# Reshaping a minibinder against membrane-bound lytic murein transglycosylase B

Our target is membrane-bound lytic murein transglycosylase B from Alphaproteobacteria, a member of an enzyme family that cleaves cell-wall peptidoglycan. The site is a largely hydrophobic helical surface bordered by loops carrying aromatic and charged side chains.

Here is the target sequence: MRPVFPSLAALAWRAPRRKAYWETELINALRIVERGWSTPEEMRGSWAGAMGHTQWMPEVWLNVGFDYDGDGRVSPFGKPDDALGSTARYLVNRGKYHRNEHWGYEVVGSSRAKGNLSYAQWVAAGVKRADGKPFPRPHDMAKLWTPVDGGPSFLIGPNFFAVRSYNPSMNYALAIVHLGDRILSEPAFRHPFPGSERALTLAEIQEVQTRLTRAGFNTGGTDGRVGNDTMKAVKDFQTKVGLPADGYAGLTVLARLRSM

And here is our starting binder, 92 residues in four helices: SSNEEILRRLARLVKRFVRRIGKADSSEAIRREAERFLRKFAKIARQAGPESRERVRMFLIIAMTAALLAMGGDDDEDAFEQVMRQYLRRFR

The predicted pose of the binder on its target:
Amino acid sequence: MRPVFPSLAALAWRAPRRKAYWETELINALRIVERGWSTPEEMRGSWAGAMGHTQWMPEVWLNVGFDYDGDGRVSPFGKPDDALGSTARYLVNRGKYHRNEHWGYEVVGSSRAKGNLSYAQWVAAGVKRADGKPFPRPHDMAKLWTPVDGGPSFLIGPNFFAVRSYNPSMNYALAIVHLGDRILSEPAFRHPFPGSERALTLAEIQEVQTRLTRAGFNTGGTDGRVGNDTMKAVKDFQTKVGLPADGYAGLTVLARLRSM
Amino acid sequence: SSNEEILRRLARLVKRFVRRIGKADSSEAIRREAERFLRKFAKIARQAGPESRERVRMFLIIAMTAALLAMGGDDDEDAFEQVMRQYLRRFR
């Protein structure tokens, strides 16, 4: 394995692309040493600056690392090649997860503005937090998203998209981040989702898939697995019958299918 | 500190959960492990002080995502998604 510091320094000096990225990783590696979490002699990895046997980038260590043993030394979460380590690396390296940034906020207001704007720019465009509080970090960037017509709207930032990059849908990513908020006793969304009823059982999901298939919507099978095909089939059905097209296989969809 | 120990308890719970989910041999086992994890995680997480809240969210995101990566089959993924959706509905 190559020493991380010479490898990062060479990349920061000579790389024809991503020079600022490699400079940032070199600084992050120096911070790990400065904090006493590792030493330059211990920090060995791939030519791209990953540490250990596989791919512990300094950014991953700083962003998702923790003192798991209680000895004052922060280390990466999980092992590089297990499910925990792979997830931590992916969220930081590909998803650009920022540990000090909130995923997003429920908002109200209407705007013709689109794209990736700062929270301050969204406020100027007529979009504000649903709870009336100011956005804590007005220069952070976010996109406006309304998952379901007639339901809640959100400004969503890079951490939301980091979660989305591993998950099957935008709605699944929203569920994970909202579950985290609710576990921490933060309030429910102020604007309800249409069809906010109990979740369907496995048998009821299989029934939805069967009825959709008979009605000509391709669910990719009837095994109760809600994959991309089933979500698309539900959304297409909802559009056809005038329900909010959120792709959610819930009691409202089941009831409508049963009435056909 | 007290917050650091709470975070270590959550981290240990996350590591155990992802390992057990990866070894689960039926959709019912997946369901039991996911429900057990969410109940225990929520109980411990609510003890954390305000300065630890973003780290708690990070641990939950990692746990839920890594569990999907650790699963061996489509039926197991569906059972897990059903538990998450049921649990989220409780917080409407």

All structures here are models, and whether a change strengthens, weakens or maintains binding is computed, not measured. We compare each candidate with the parent, the best design so far.

## Threonine 65 to leucine

Predicted affinity increases. In the binder's third helix, threonine touches the target's Thr87 and Tyr166. Leucine keeps both and also reaches Leu91, Val163 and Ile176, so it probably fills this greasy pocket better. This candidate becomes the parent.

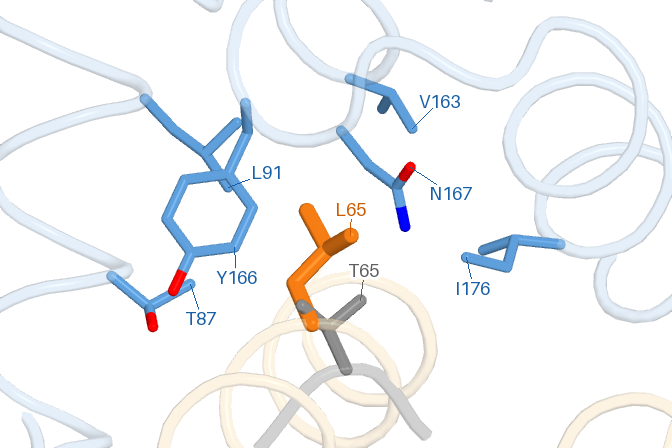
Threonine 65 to leucine near the target's Leu91, Val163 and Tyr166, with the old side chain gray, the new one orange and target residues blue. Only one of the repeated predictions is pictured each time, with dashes for its possible hydrogen bonds; some don't hold up in repeat predictions, and the text doesn't count them.

## Glycine 72 to proline

This change is predicted to be strongly deleterious. Neither residue makes steady target contact from this loop, yet the binder's Ala11 and Lys15 lose the target's Phe77, and Leu65 loses Ile176. Proline may forbid a backbone shape that positions the helices.

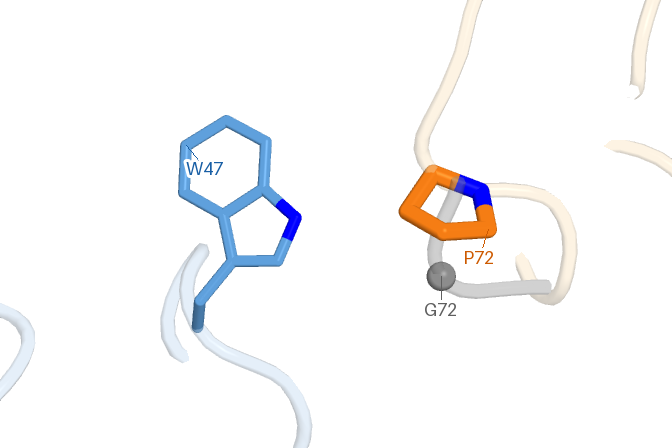
Glycine 72 to proline, with the old binder laid onto the new pose and the target's Trp47 drawn.

## Arginine 53 to isoleucine

We expect a much weaker binder. Isoleucine, in the third helix, still touches the target's Leu184 but gives up arginine's salt bridge to Glu186, and contacts with Phe77 and His102 slip elsewhere. A purely hydrophobic, beta-branched residue may suit this charged edge poorly.

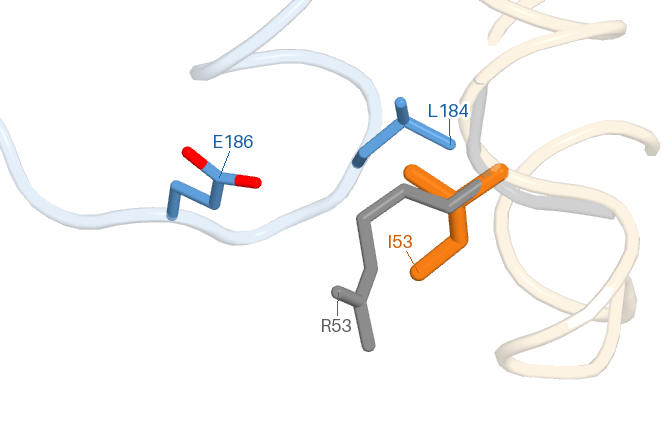
Arginine 53 to isoleucine beside the target's Leu184 and Glu186.

## Leucine 65 to phenylalanine

The candidate underperforms in silico. The ring keeps the target's Val163, Tyr166 and Ile176 and gains Tyr172, but leaves Thr87 and Leu91. Neighboring contacts rearrange, suggesting that it fits the pocket less comfortably than leucine.

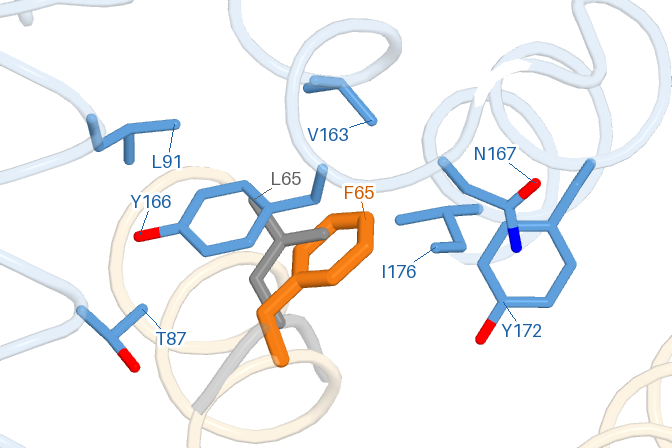
Leucine 65 to phenylalanine among the target's Thr87, Leu91, Tyr166 and Tyr172.

## Serine 27 to arginine, glutamate 54 to isoleucine, leucine 88 to glutamine

Predicted affinity decreases sharply, and the complex cannot be modelled reliably. In the parent, Ser27 has no steady target contact, Glu54 meets the target's Asn100 and His102, and Leu88 lies against Ala175, His178 and Leu179. Mismatched polarity at the latter two positions is plausible, but we cannot separate the changes.

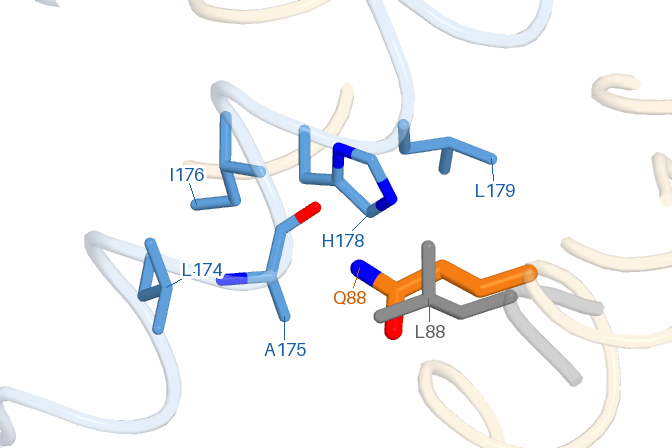
Leucine 88 to glutamine, laid onto the parent's pose near the target's Ala175, His178 and Leu179.

## Leucine 68 to alanine

This is expected to reduce affinity greatly. In the third helix, leucine only grazes the target's Asn167 and alanine only grazes Tyr172, while the binder's Glu81 loses Tyr172. Such light contacts hardly explain the penalty; perhaps leucine's bulk supports the surrounding helices.

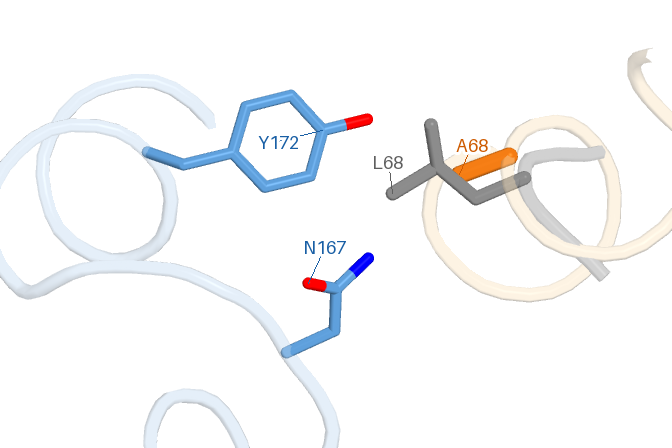
Leucine 68 to alanine near the target's Asn167 and Tyr172.

## Alanine 70 to serine, methionine 84 to leucine

Together these are predicted to be beneficial. Serine brushes the target's Ala83, where alanine had no steady contact. In the fourth helix, leucine keeps methionine's contact with Tyr172 but drops Ala175 and Ile176. The contacts do not explain the gain, and neither change can claim it alone. We carry both forward.

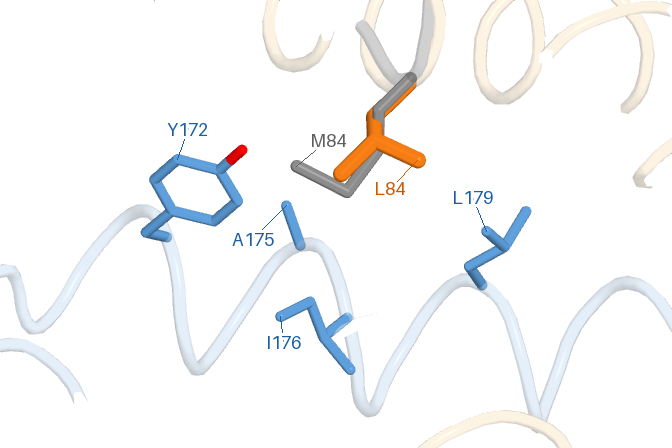
Methionine 84 to leucine beside the target's Tyr172, Ala175 and Ile176.

## Isoleucine 61 to methionine

Here predicted affinity decreases. Both side chains reach from the third helix to the target's Tyr97 and Val163, so the direct contacts offer no explanation. Flexible methionine may pay more to settle into the same space.

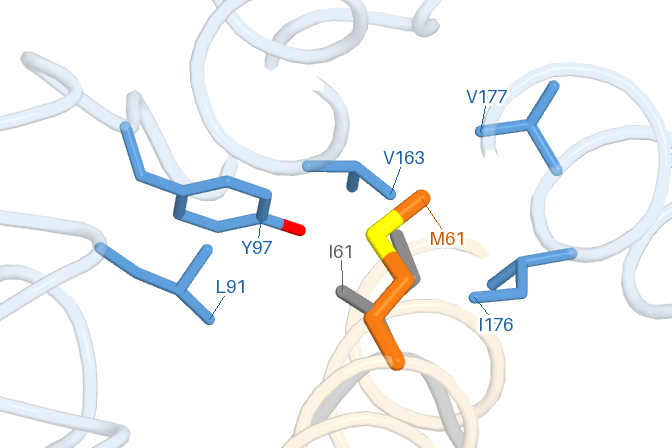
Isoleucine 61 to methionine near the target's Tyr97 and Val163.

## Arginine 46 to valine, phenylalanine 59 to isoleucine, leucine 65 to methionine

This combination is expected to be a weaker binder. Valine, in the second helix, cannot make arginine's hydrogen bond to the target's Ile183 backbone. Position 59 trades Phe77 for Phe66, while methionine keeps leucine's pocket contacts and adds Thr87. The lost hydrogen bond is a suspect, though untested alone.

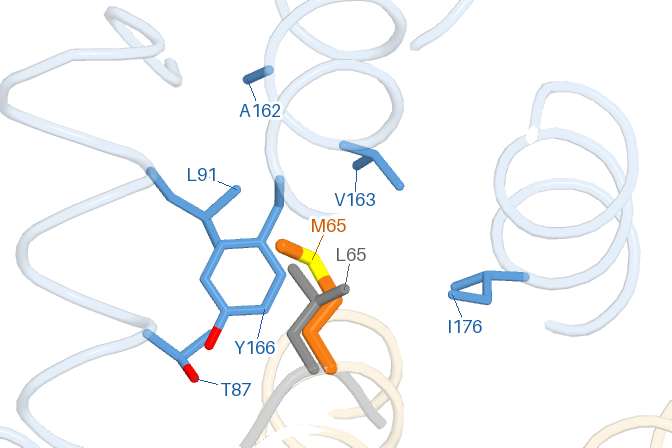
Leucine 65 to methionine among the target's Thr87, Leu91, Val163 and Tyr166.

## Leucine 69 to asparagine

The change is predicted to be neutral. Leucine touches the target's Tyr166 from the third helix, whereas asparagine has no steady partner. That contact appears dispensable, and we keep the parent.

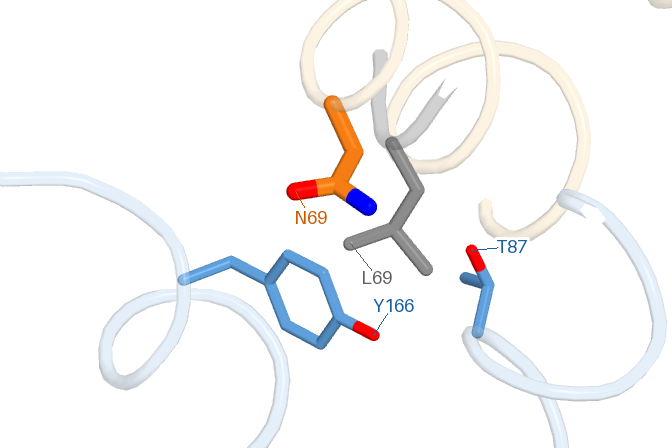
Leucine 69 to asparagine near the target's Thr87 and Tyr166.

## Alanine 42 to glutamate

Predicted affinity is essentially unchanged. Both residues rest against the target's Ile183 from the second helix; glutamate may use its methylenes while leaving its charge in water. A few contacts appear elsewhere, but the parent stays.

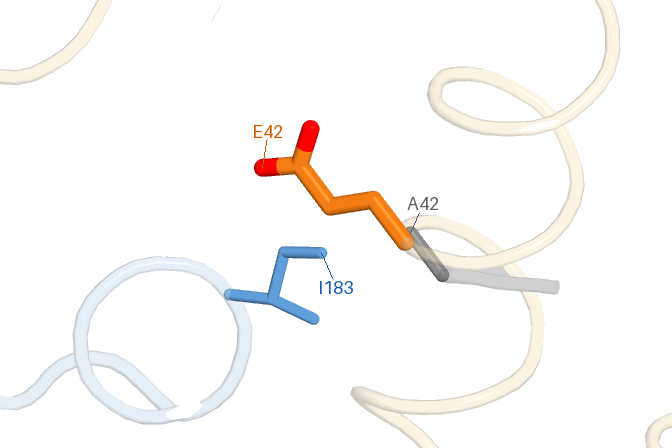
Alanine 42 to glutamate beside the target's Ile183.

## Valine 14 to leucine, leucine 69 to phenylalanine

The pair underperforms in silico. In the first helix, leucine keeps the target's Phe77 and adds Leu84, but the binder's Ala11 loses Phe77. Phenylalanine leaves Tyr166 and only skims Thr87. Since asparagine lost Tyr166 harmlessly, added bulk at either position seems a likelier cause.

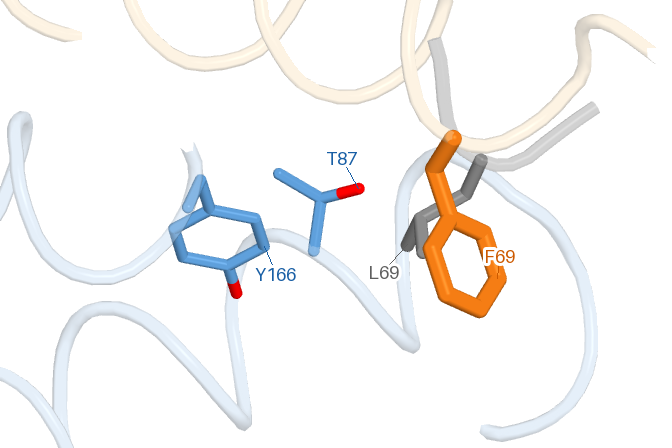
Leucine 69 to phenylalanine near the target's Thr87 and Tyr166.

## Leucine 65 to tyrosine

A large fall in affinity is predicted. Tyrosine hydrogen-bonds to the target's Val163 backbone and gains Asn167 and Ile176, but loses Leu91, as phenylalanine did. One hydrogen bond apparently cannot repay forcing a large ring and a hydroxyl into this pocket.

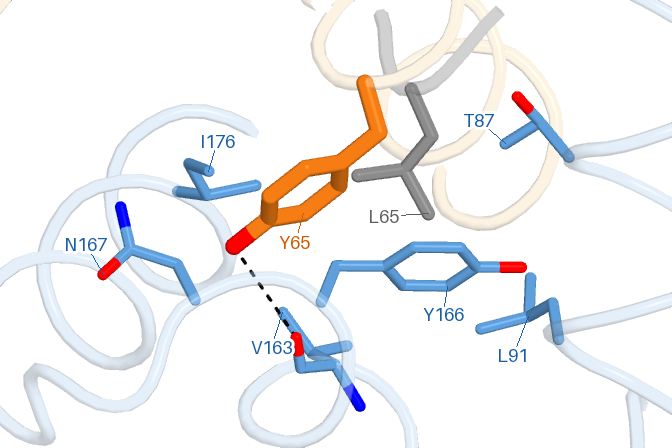
Leucine 65 to tyrosine among the target's Leu91, Val163, Tyr166 and Asn167.

## Arginine 53 to histidine, glutamate 54 to aspartate, arginine 92 to asparagine

These changes are expected to enhance affinity. Where glutamate only skirted the target's loop, aspartate forms a salt bridge with Arg99 and a hydrogen bond to the Asn100 backbone. Histidine keeps Leu184 but loses its backbone hydrogen bond and the Glu186 salt bridge, so that bridge's loss alone probably does not explain isoleucine's earlier result. The binder's terminal residue remains only loosely engaged, near Arg182. Aspartate is an attractive explanation, but we have not isolated it. All three enter the parent.

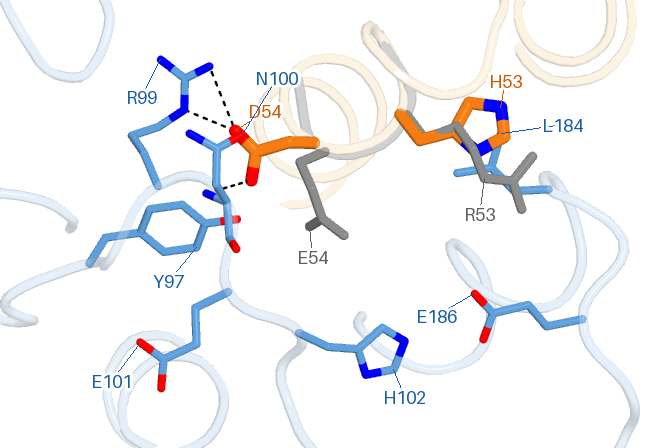
Glutamate 54 to aspartate and arginine 53 to histidine, with the target's Arg99, Asn100, Leu184 and Glu186.

## Valine 18 to threonine, alanine 45 to isoleucine, leucine 68 to serine

The set is predicted to be highly deleterious. Threonine keeps the target's Leu84 and adds Ala83. Isoleucine presses more fully against Ile183 and Leu184 than alanine, but the binder's Ala42 and Arg46 lose Ile183. Serine loosens leucine's contact with Tyr172. Shrinking position 68 echoes the alanine result, though any of the three could contribute.

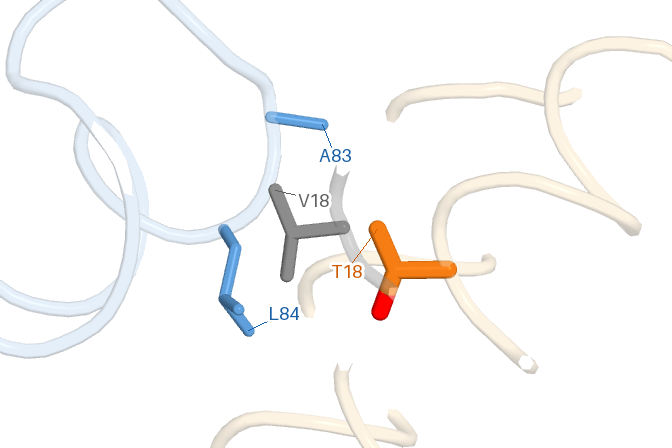
Valine 18 to threonine beside the target's Ala83 and Leu84.

## What this target wants from a binder

The best design carries His53, Asp54, Leu65, Ser70, Leu84 and Asn92. It is expected to be a much stronger binder than the start, and its interface is modelled with confidence.

Its sequence is: SSNEEILRRLARLVKRFVRRIGKADSSEAIRREAERFLRKFAKIARQAGPESHDRVRMFLIIAMLAALLSMGGDDDEDAFEQVLRQYLRRFN

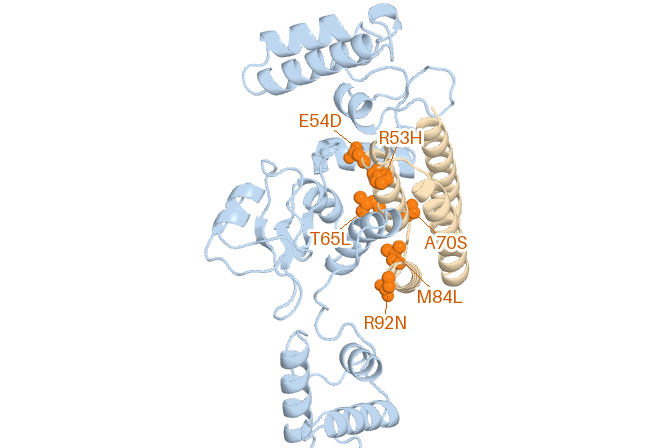
The final complex, target pale blue and binder pale orange, with side chains that differ from the start as orange spheres.

The predictions favor an aliphatic center on the binder's third helix: Ile61 against the target's Leu91, Tyr97 and Val163, Leu65 against Val163 and Tyr166, and Leu68 beside Tyr172. On the flanks, the binder's first helix covers the target's Phe66, Tyr68 and Phe77, while its Leu88 and Phe91 cover Leu179.

At the rim, the favored design uses polar partners: its Asp54 meets the target's Arg99, its Arg57 meets Asp181 and Glu186, and its Arg46 reaches the Ile183 backbone. Binder positions 42 and 69 tolerate the polar replacements tried.

The predictions argue against aromatic rings at binder position 65, methionine at 61, small residues at 68, isoleucine at 53 and proline in place of Gly72. Throughout, they seem to reward fit more than added contact.